Shaping a nanobody against a VapC family toxin

An exposed leucine on a target helix is the landmark of this site, with the starting nanobody's CDR2 and CDR3 loops both resting against it. Beside it, phenylalanines and further leucines form a hydrophobic patch edged with charged residues. The target is a VapC family toxin of a type II toxin-antitoxin system, from the DPANN group.

Target sequence: MIGVDSDCIIDFLRGKKEAVAIIDRHKEHIVTTDINIFEIFMGIYLKKMINTKEEEAARLFFSSLQILEGTGWGIRAAQVLSTLIKQGKEIEQNDGMIASILTTNGCDGIITRNSNHFSRIPHLKVVAY

Starting nanobody sequence: QVQLVESGGGSVQAGGSLRLSCAASGRTFDVYLYAWFRQAPGKERENVAVISRKRGRAYYAESVKGRFTISRDNAKNTVYLQMNSLKPEDTAVYYCAATDRLPNYDFGESGFDYWGQGTQVTVSS

Structure prediction before any mutation:
């Protein structure tokens, strides 16, 4: 299993060659989270005119992936984020939640455009493109 | 690569039903996304339904939701389109299509690499 971050999903949906190549390489093993779904659809629904083809494509993309769920990630996210805040190394709250959903489900890697999003998170290997 | 052959088309009265079949041959059936497209005379080809690989999650065009069901039988390497409550506006050539790529914003017919020959569906009033 390897997670895919929202930035990579956005680049893939827009056809960016590097994102297409790395997602295609891992397509049998990629997973994502409801936090990533939320982020993608927030971007779609914030437009003044919703592009129905984009909405349809995003829905189909996510229906083709395993979405990791379960319990316990909330406590783990709070532990990870609070530790980073105390160290002066605060990260985006959604990134901490994404990482914690992945790691509590036994996923130890994430694909992202910018490794800085996840480099501070323990036990999660970052695959940048 | 995969070869696709459609069957099951024909003529039916409005309100009737048809089941289309798409027999797939070639490499591993379960690595492909499968779709049905249709093209009415003088119109662009449009996506009707998509079934994801292996577990068969489905997407439907709004115009066919609740009336059409896409399914796959991995033992027979076959994809089906069950069409119920047919309307004259469903009259078209129906095409089976496949790809091993995940869909993006350009996922329409250009996102599919393998196509069948098409089967005619005619719905009369």
């Amino acid at each position: 299993m390897i997670g895919v971050d929202s930035d990579c999903i956005i680049d893939f949906l827009r056809g960016k060659k590097e994102a297409v190549a790395i997602i295609d390489r891992h397509k049998e093993h990629i997973v994502t989270t409801d936090i990533n779904i939320f982020e993608i659809f927030m971007g779609i629904y914030l437009k003044k005119m919703i592009n129905t083809k984009e909405e349809e494509a995003a829905r189909l993309f996510f229906s083709s992936l395993q979405i990791l769920e379960g319990t316990g990630w909330g406590i783990r996210a709070a532990q990870v984020l609070s530790t980073l805040i105390k160290q002066g190394k605060e990260i985006e709250q959604n990134d901490g939640m994404i990482a914690s959903i992945l790691t509590t489900n036994g996923c130890d890697g994430i694909i992202t455009r910018n490794s800085n999003h996840f480099s501070r998170i323990p036990h999660l290997k970052v695959v940048a493109y | 690569q995969v070869q696709l052959v459609e069957s099951g088309g024909g003529s039916v009265q409005a309100g009737g039903s048809l089941r289309l079949s798409c027999a797939a041959s070639g490499r591993t059936f379960d690595v492909y996304l499968y779709a049905w497209f249709r093209q009415a005379p003088g119109k662009e080809r449009e996506n009707v339904a998509v079934i994801s690989r292996k577990r068969g999650r489905a997407y439907y065009a709004e115009s066919v939701k609740g009336r059409f069901t896409i399914s796959r039988d991995n033992a027979k390497n076959t994809v089906y389109l069950q069409m119920n409550s047919l309307k004259p506006e469903d009259t078209a050539v129906y095409y089976c299509a496949a790809t091993d790529r995940l869909p993006n914003y350009d996922f329409g017919e250009s996102g599919f690499d393998y196509w069948g020959q098409g089967t005619q569906v005619t719905v009369s009033s």

All structures and binding outcomes here are computed, and none is measured. Each trial modifies the current lead, the best design up to that point.

Trial 1. N104L replaces a CDR3 asparagine lying against target Phe12 and Leu13. The binder with N104L is predicted to underperform the starting design badly. It has no reliable placement on the target, so contacts cannot explain the loss.

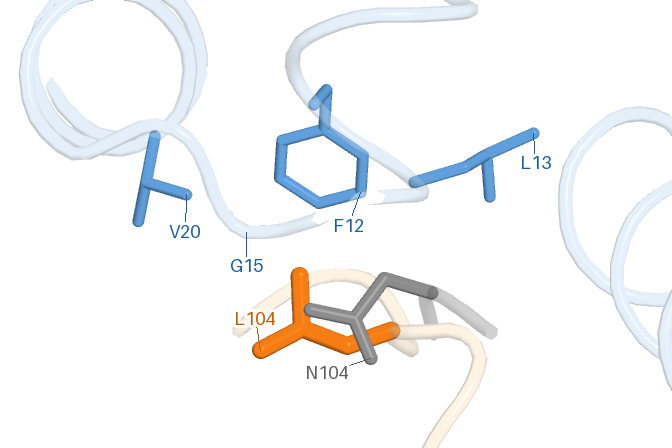
N104L near target Phe12 and Leu13, with the old side chain gray, the new one orange and target residues blue. Dashes in these pictures mark polar contacts in a single prediction; a bond that most other predictions lack is treated as absent in the text.

Trial 2. L102R changes the CDR3 leucine nestled among target Phe12, Phe61 and Leu65. In the model, this variant performs far worse than the starting design. No convincing complex emerges, plausibly because a charge is costly to bury in that hydrophobic patch.

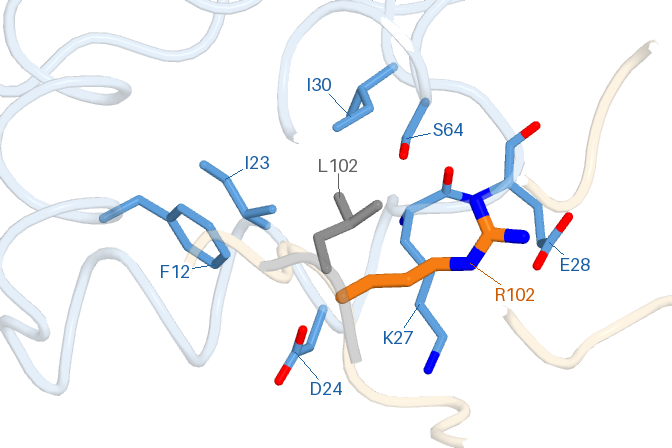
L102R overlaid on the earlier design's pose, near target Phe12, Ile23, Asp24 and Lys27.

Trial 3. G111R adds a side chain at a CDR3 glycine with no steady target contact. It seems favorable to predicted binding, and the variant becomes the current lead. Arg111 forms a salt bridge with target Asp24, the likely source of the gain. Elsewhere, binder Lys65 pairs with target Glu56, while binder Arg53 releases target Lys27 and Glu28.

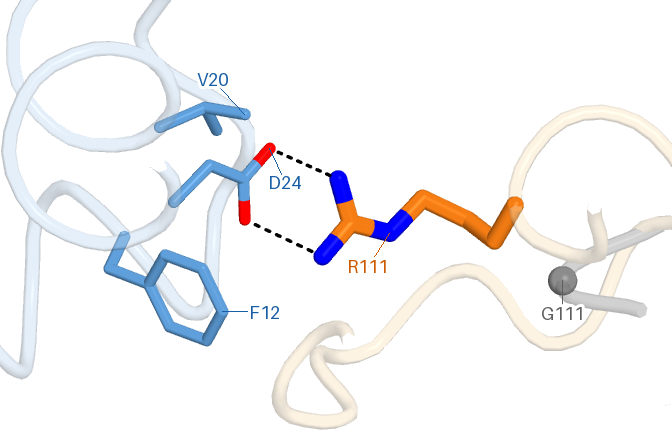
G111R with target Phe12, Val20 and Asp24.

Trial 4. D106N neutralizes a CDR3 aspartate that has no consistent partner on the target. The binder with D106N roughly matches the current lead in predicted binding, and the substitution is not kept. Asn106 only grazes target Arg14, and binder Phe107 loses contact with target Ala57 and Leu60, apparently at little net cost.

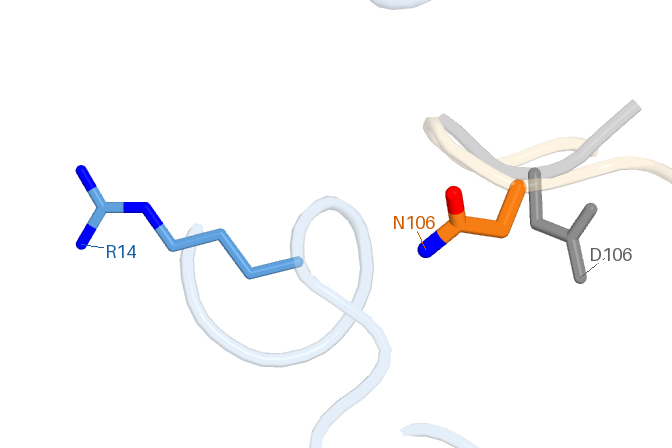
D106N beside target Arg14.

Trial 5. S52A removes the hydroxyl from a CDR2 serine that brushes target Leu60, Ser63 and Ser64. The variant is computed to perform better than the current lead and replaces it. Ala52 lightly touches target Leu60 and Ser63, and binder Leu102 gains contact with target Lys27. Shedding a hydroxyl with no hydrogen bond to the target may make this surface easier to bury.

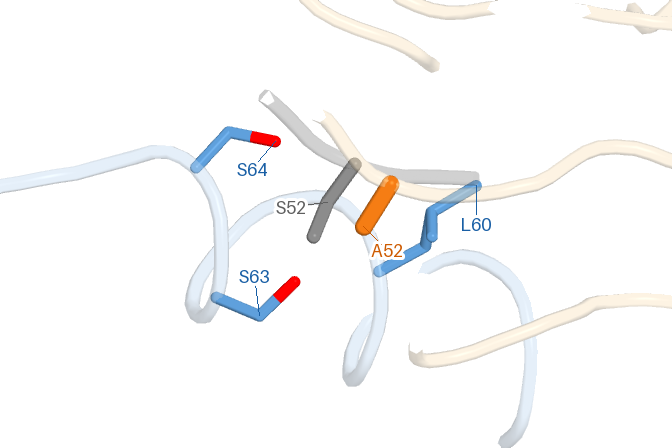
S52A with target Leu60, Ser63 and Ser64.

Trial 6. Y105F alters a CDR3 tyrosine that lies against target Leu13, Arg14, Glu54 and Ala57 and shares a backbone hydrogen bond with that leucine. It appears unfavorable to predicted binding and is dropped. Phe105 retains all these contacts, so they do not explain the loss, though the hydroxyl may suit such charged neighbors.

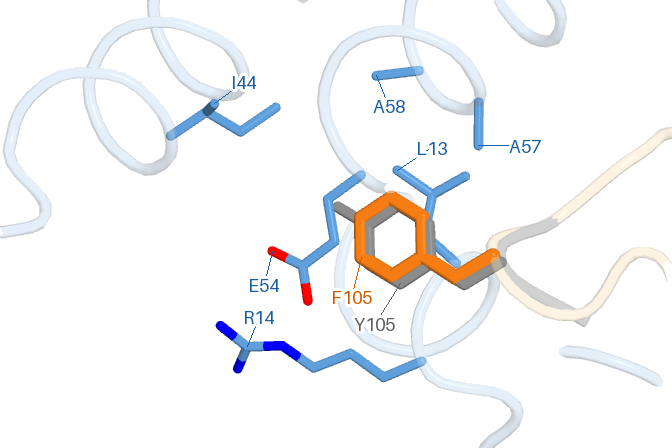
Y105F among target Leu13, Arg14, Glu54 and Ala57.

Trial 7. N104L returns in a background where Asn104 touches target Phe12 and Leu13 and hydrogen-bonds to the Phe12 backbone. This binder is predicted to underperform the current lead, which stays. Leucine preserves the packing, but its side chain cannot make the hydrogen bond, a possible cost. Binder Tyr59 and Phe107 also lose target Lys53, and binder Leu102 loses target Lys27.

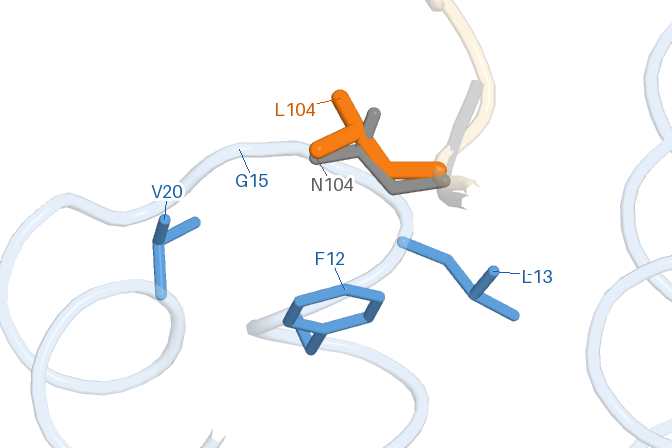
N104L with target Phe12, Leu13, Gly15 and Val20.

Trial 8. D100Q+L102S changes two CDR3 residues: Asp100, against target Lys27 and near Glu28, and Leu102, against target Phe12, Lys27, Phe61 and Leu65. The modelled variant performs far worse than the current lead and is discarded. It finds no dependable pose. Losing the leucine's hydrophobic bulk would fit trial 2, but the two substitutions cannot be separated here.

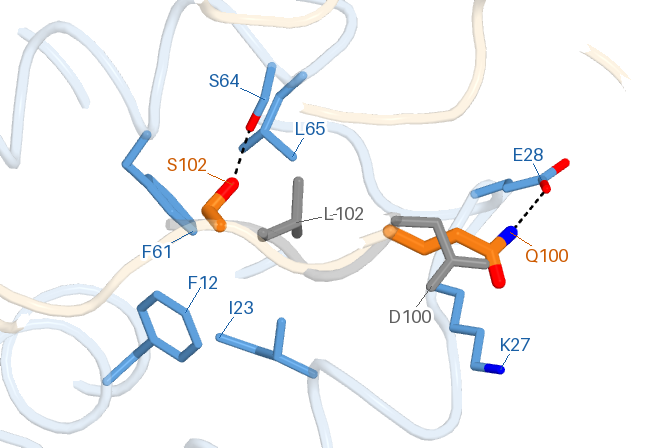
D100Q+L102S with target Phe12, Lys27, Glu28, Phe61 and Leu65.

Trial 9. R57Y+N104L replaces a CDR2 arginine lying against target Arg59 and Leu60, along with the asparagine bonded to the target Phe12 backbone. The pair seems favorable to predicted binding, and both enter the current lead. Each new residue keeps its predecessor's packing, binder Leu33 and Arg53 gain contacts with target Ser64, and binder Ala52 settles against target Ser63. Since N104L alone hurts this same background, R57Y probably supplies the gain, perhaps by exchanging repulsion from target Arg59 for a neutral aromatic face.

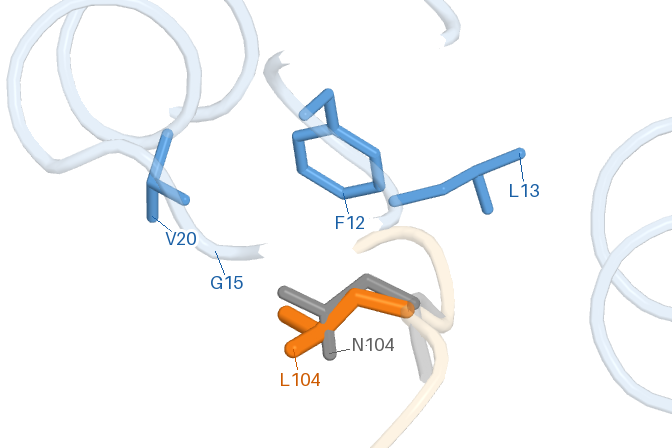
N104L, one substitution of the pair, near target Phe12 and Leu13.

Trial 10. L33A shortens the CDR1 leucine now touching target Ser64. The binder with L33A is expected to underperform the current lead by a wide margin and is set aside. Ala33 makes no steady contact, and binder Lys54 loses its backbone hydrogen bond with target Ser63. Some CDR3 contacts go too, suggesting that the leucine helps seat the neighboring loops.

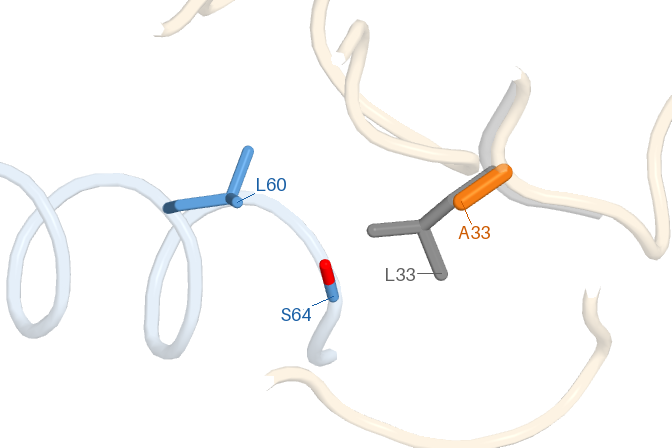
L33A with target Leu60 and Ser64.

Trial 11. Y57K puts lysine where tyrosine covers target Arg59 and Leu60. The variant is computed to perform far worse than the current lead, so tyrosine stays. Lys57 keeps only the Arg59 contact, and other binder contacts with target Ser63 and Ser64 disappear. As with the original arginine, a positive charge probably fits poorly here.

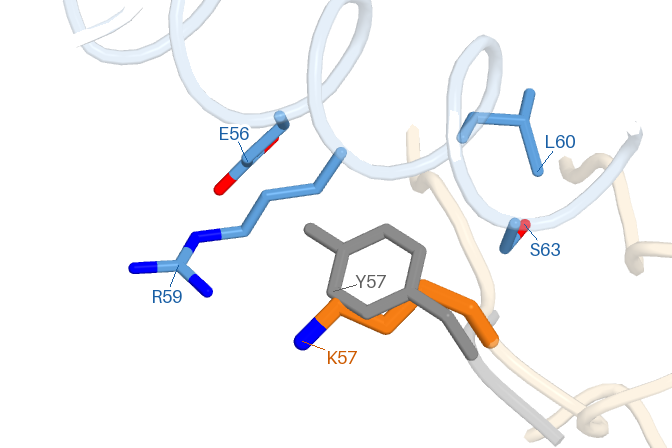
Y57K with target Glu56, Arg59, Leu60 and Ser63.

Trial 12. R111P replaces the arginine paired with target Asp24. Placed in the current lead, it appears strongly unfavorable to predicted binding and is not retained. Pro111 has no stable target contact, and a new salt bridge from binder Asp100 to target Lys27 does not compensate. Either the lost pairing or proline's backbone constraint could be responsible.

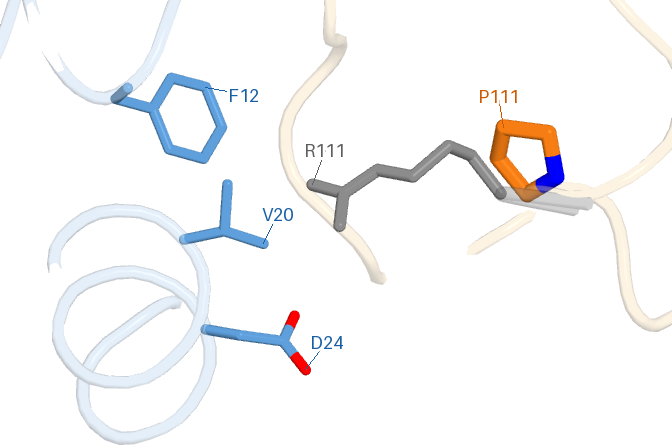
R111P with target Phe12, Val20 and Asp24.

Trial 13. R111N exchanges that same partner of target Asp24 for a short, neutral amide. This binder is predicted to fall far below the current lead, so arginine stays. The variant cannot be placed with confidence. With glycine, proline and asparagine all trailing arginine, the common factor is probably the missing long, positive side chain.

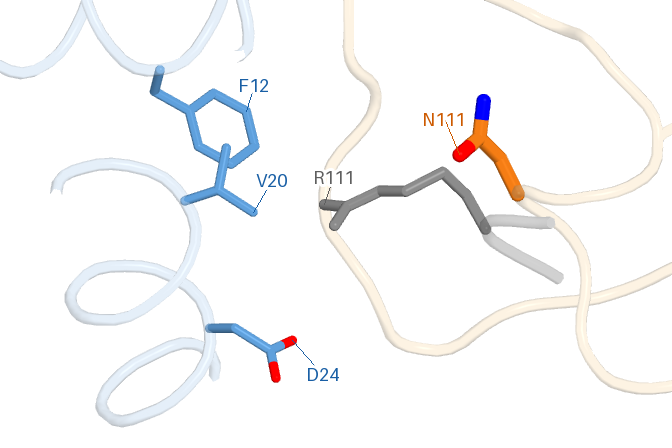
R111N with target Phe12, Val20 and Asp24.

Trial 14. Y57M swaps the ring against target Arg59 and Leu60 for a flexible, neutral chain. The variant performs far worse than the current lead in the model and is dropped. Met57 reaches both residues and target Ser63, but binder Leu33, Ala52 and Arg53 lose packing around target Ser63 and Ser64. Neutrality alone seems insufficient, and the ring's shape may help position CDR2.

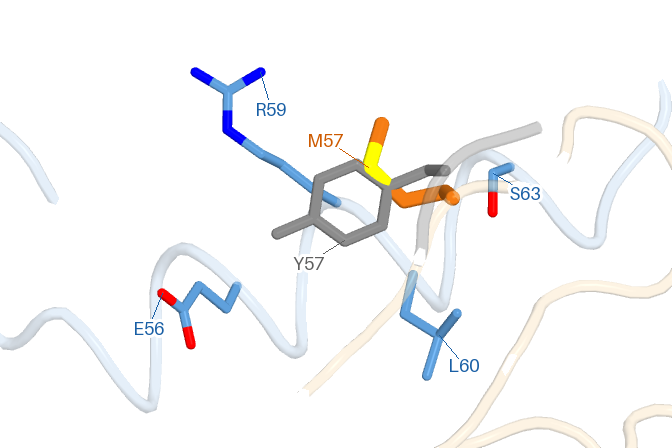
Y57M with target Glu56, Arg59, Leu60 and Ser63.

Trial 15. F107I trims a CDR3 phenylalanine resting on target Leu60. It seems to favor predicted binding and joins the current lead. Ile107 only skims that leucine, but binder Leu33 now reaches it, while binder Tyr57 and Tyr59 gain target Ser63 and Ala57, respectively. Some CDR3 packing is lost, yet the smaller residue may let the other loops settle closer.

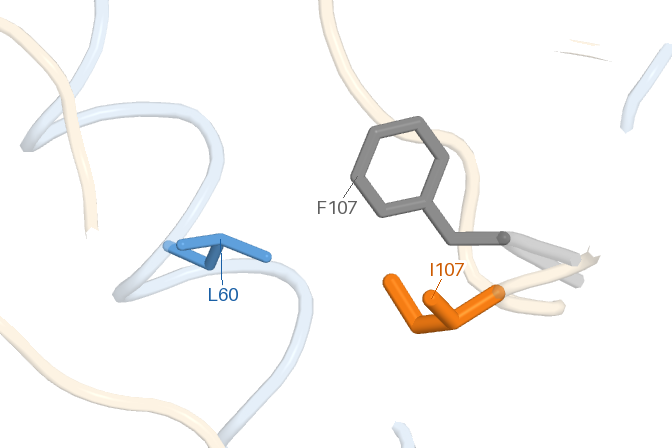
F107I beside target Leu60.

Trial 16. D100Y replaces the aspartate that forms a salt bridge with target Lys27, close to target Glu28. The binder with D100Y is predicted to underperform the current lead severely and is not kept. Tyr100 still touches the lysine but cannot pair with its charge, and binder Arg101 loses its packing against target Asp24. The salt bridge probably outweighs the nearby repulsion, though added bulk may also matter.

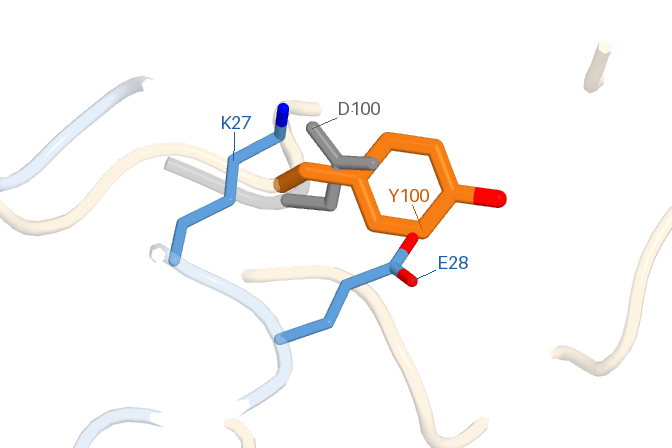
D100Y with target Lys27 and Glu28.

The best design overall comes from trial 15. It carries S52A+R57Y+N104L+F107I+G111R, has a confidently modelled interface, and is predicted to bind far better than the starting nanobody.

Final sequence: QVQLVESGGGSVQAGGSLRLSCAASGRTFDVYLYAWFRQAPGKERENVAVIARKRGYAYYAESVKGRFTISRDNAKNTVYLQMNSLKPEDTAVYYCAATDRLPLYDIGESRFDYWGQGTQVTVSS

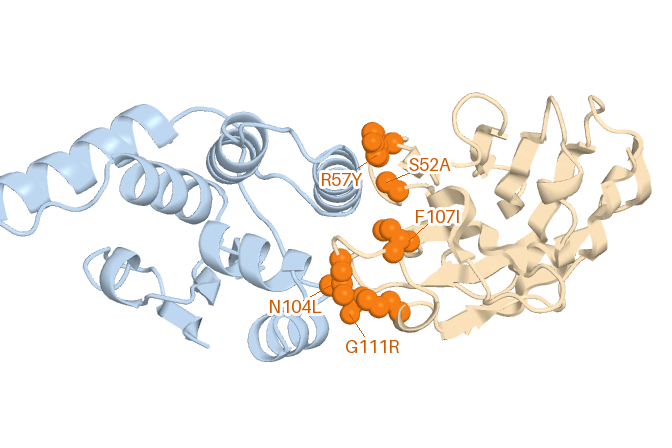
The final complex, with the target pale blue, the binder pale orange and side chains that differ from the start as orange spheres.

The predictions favor a hydrophobic center, with binder Leu102 and Pro103 covering target Phe12, Leu60, Phe61 and Leu65. Around it they favor complementary charges, notably binder Arg111 against target Asp24 and binder Asp100 against target Lys27. Tyrosine is preferred at binder position 57, beside target Arg59, and at 105, beside target Leu13 and Arg14. Binder Leu33 appears to need its bulk, whereas the smaller alanine at 52 and isoleucine at 107 suit an interface where CDR2 hydrogen-bonds to the target backbone around Ser63. Binder Leu104 is carried along without evidence of a benefit of its own. The predictions argue against a charge at binder position 102, a positive or flexible chain at 57, and giving up the salt bridges at 100 and 111.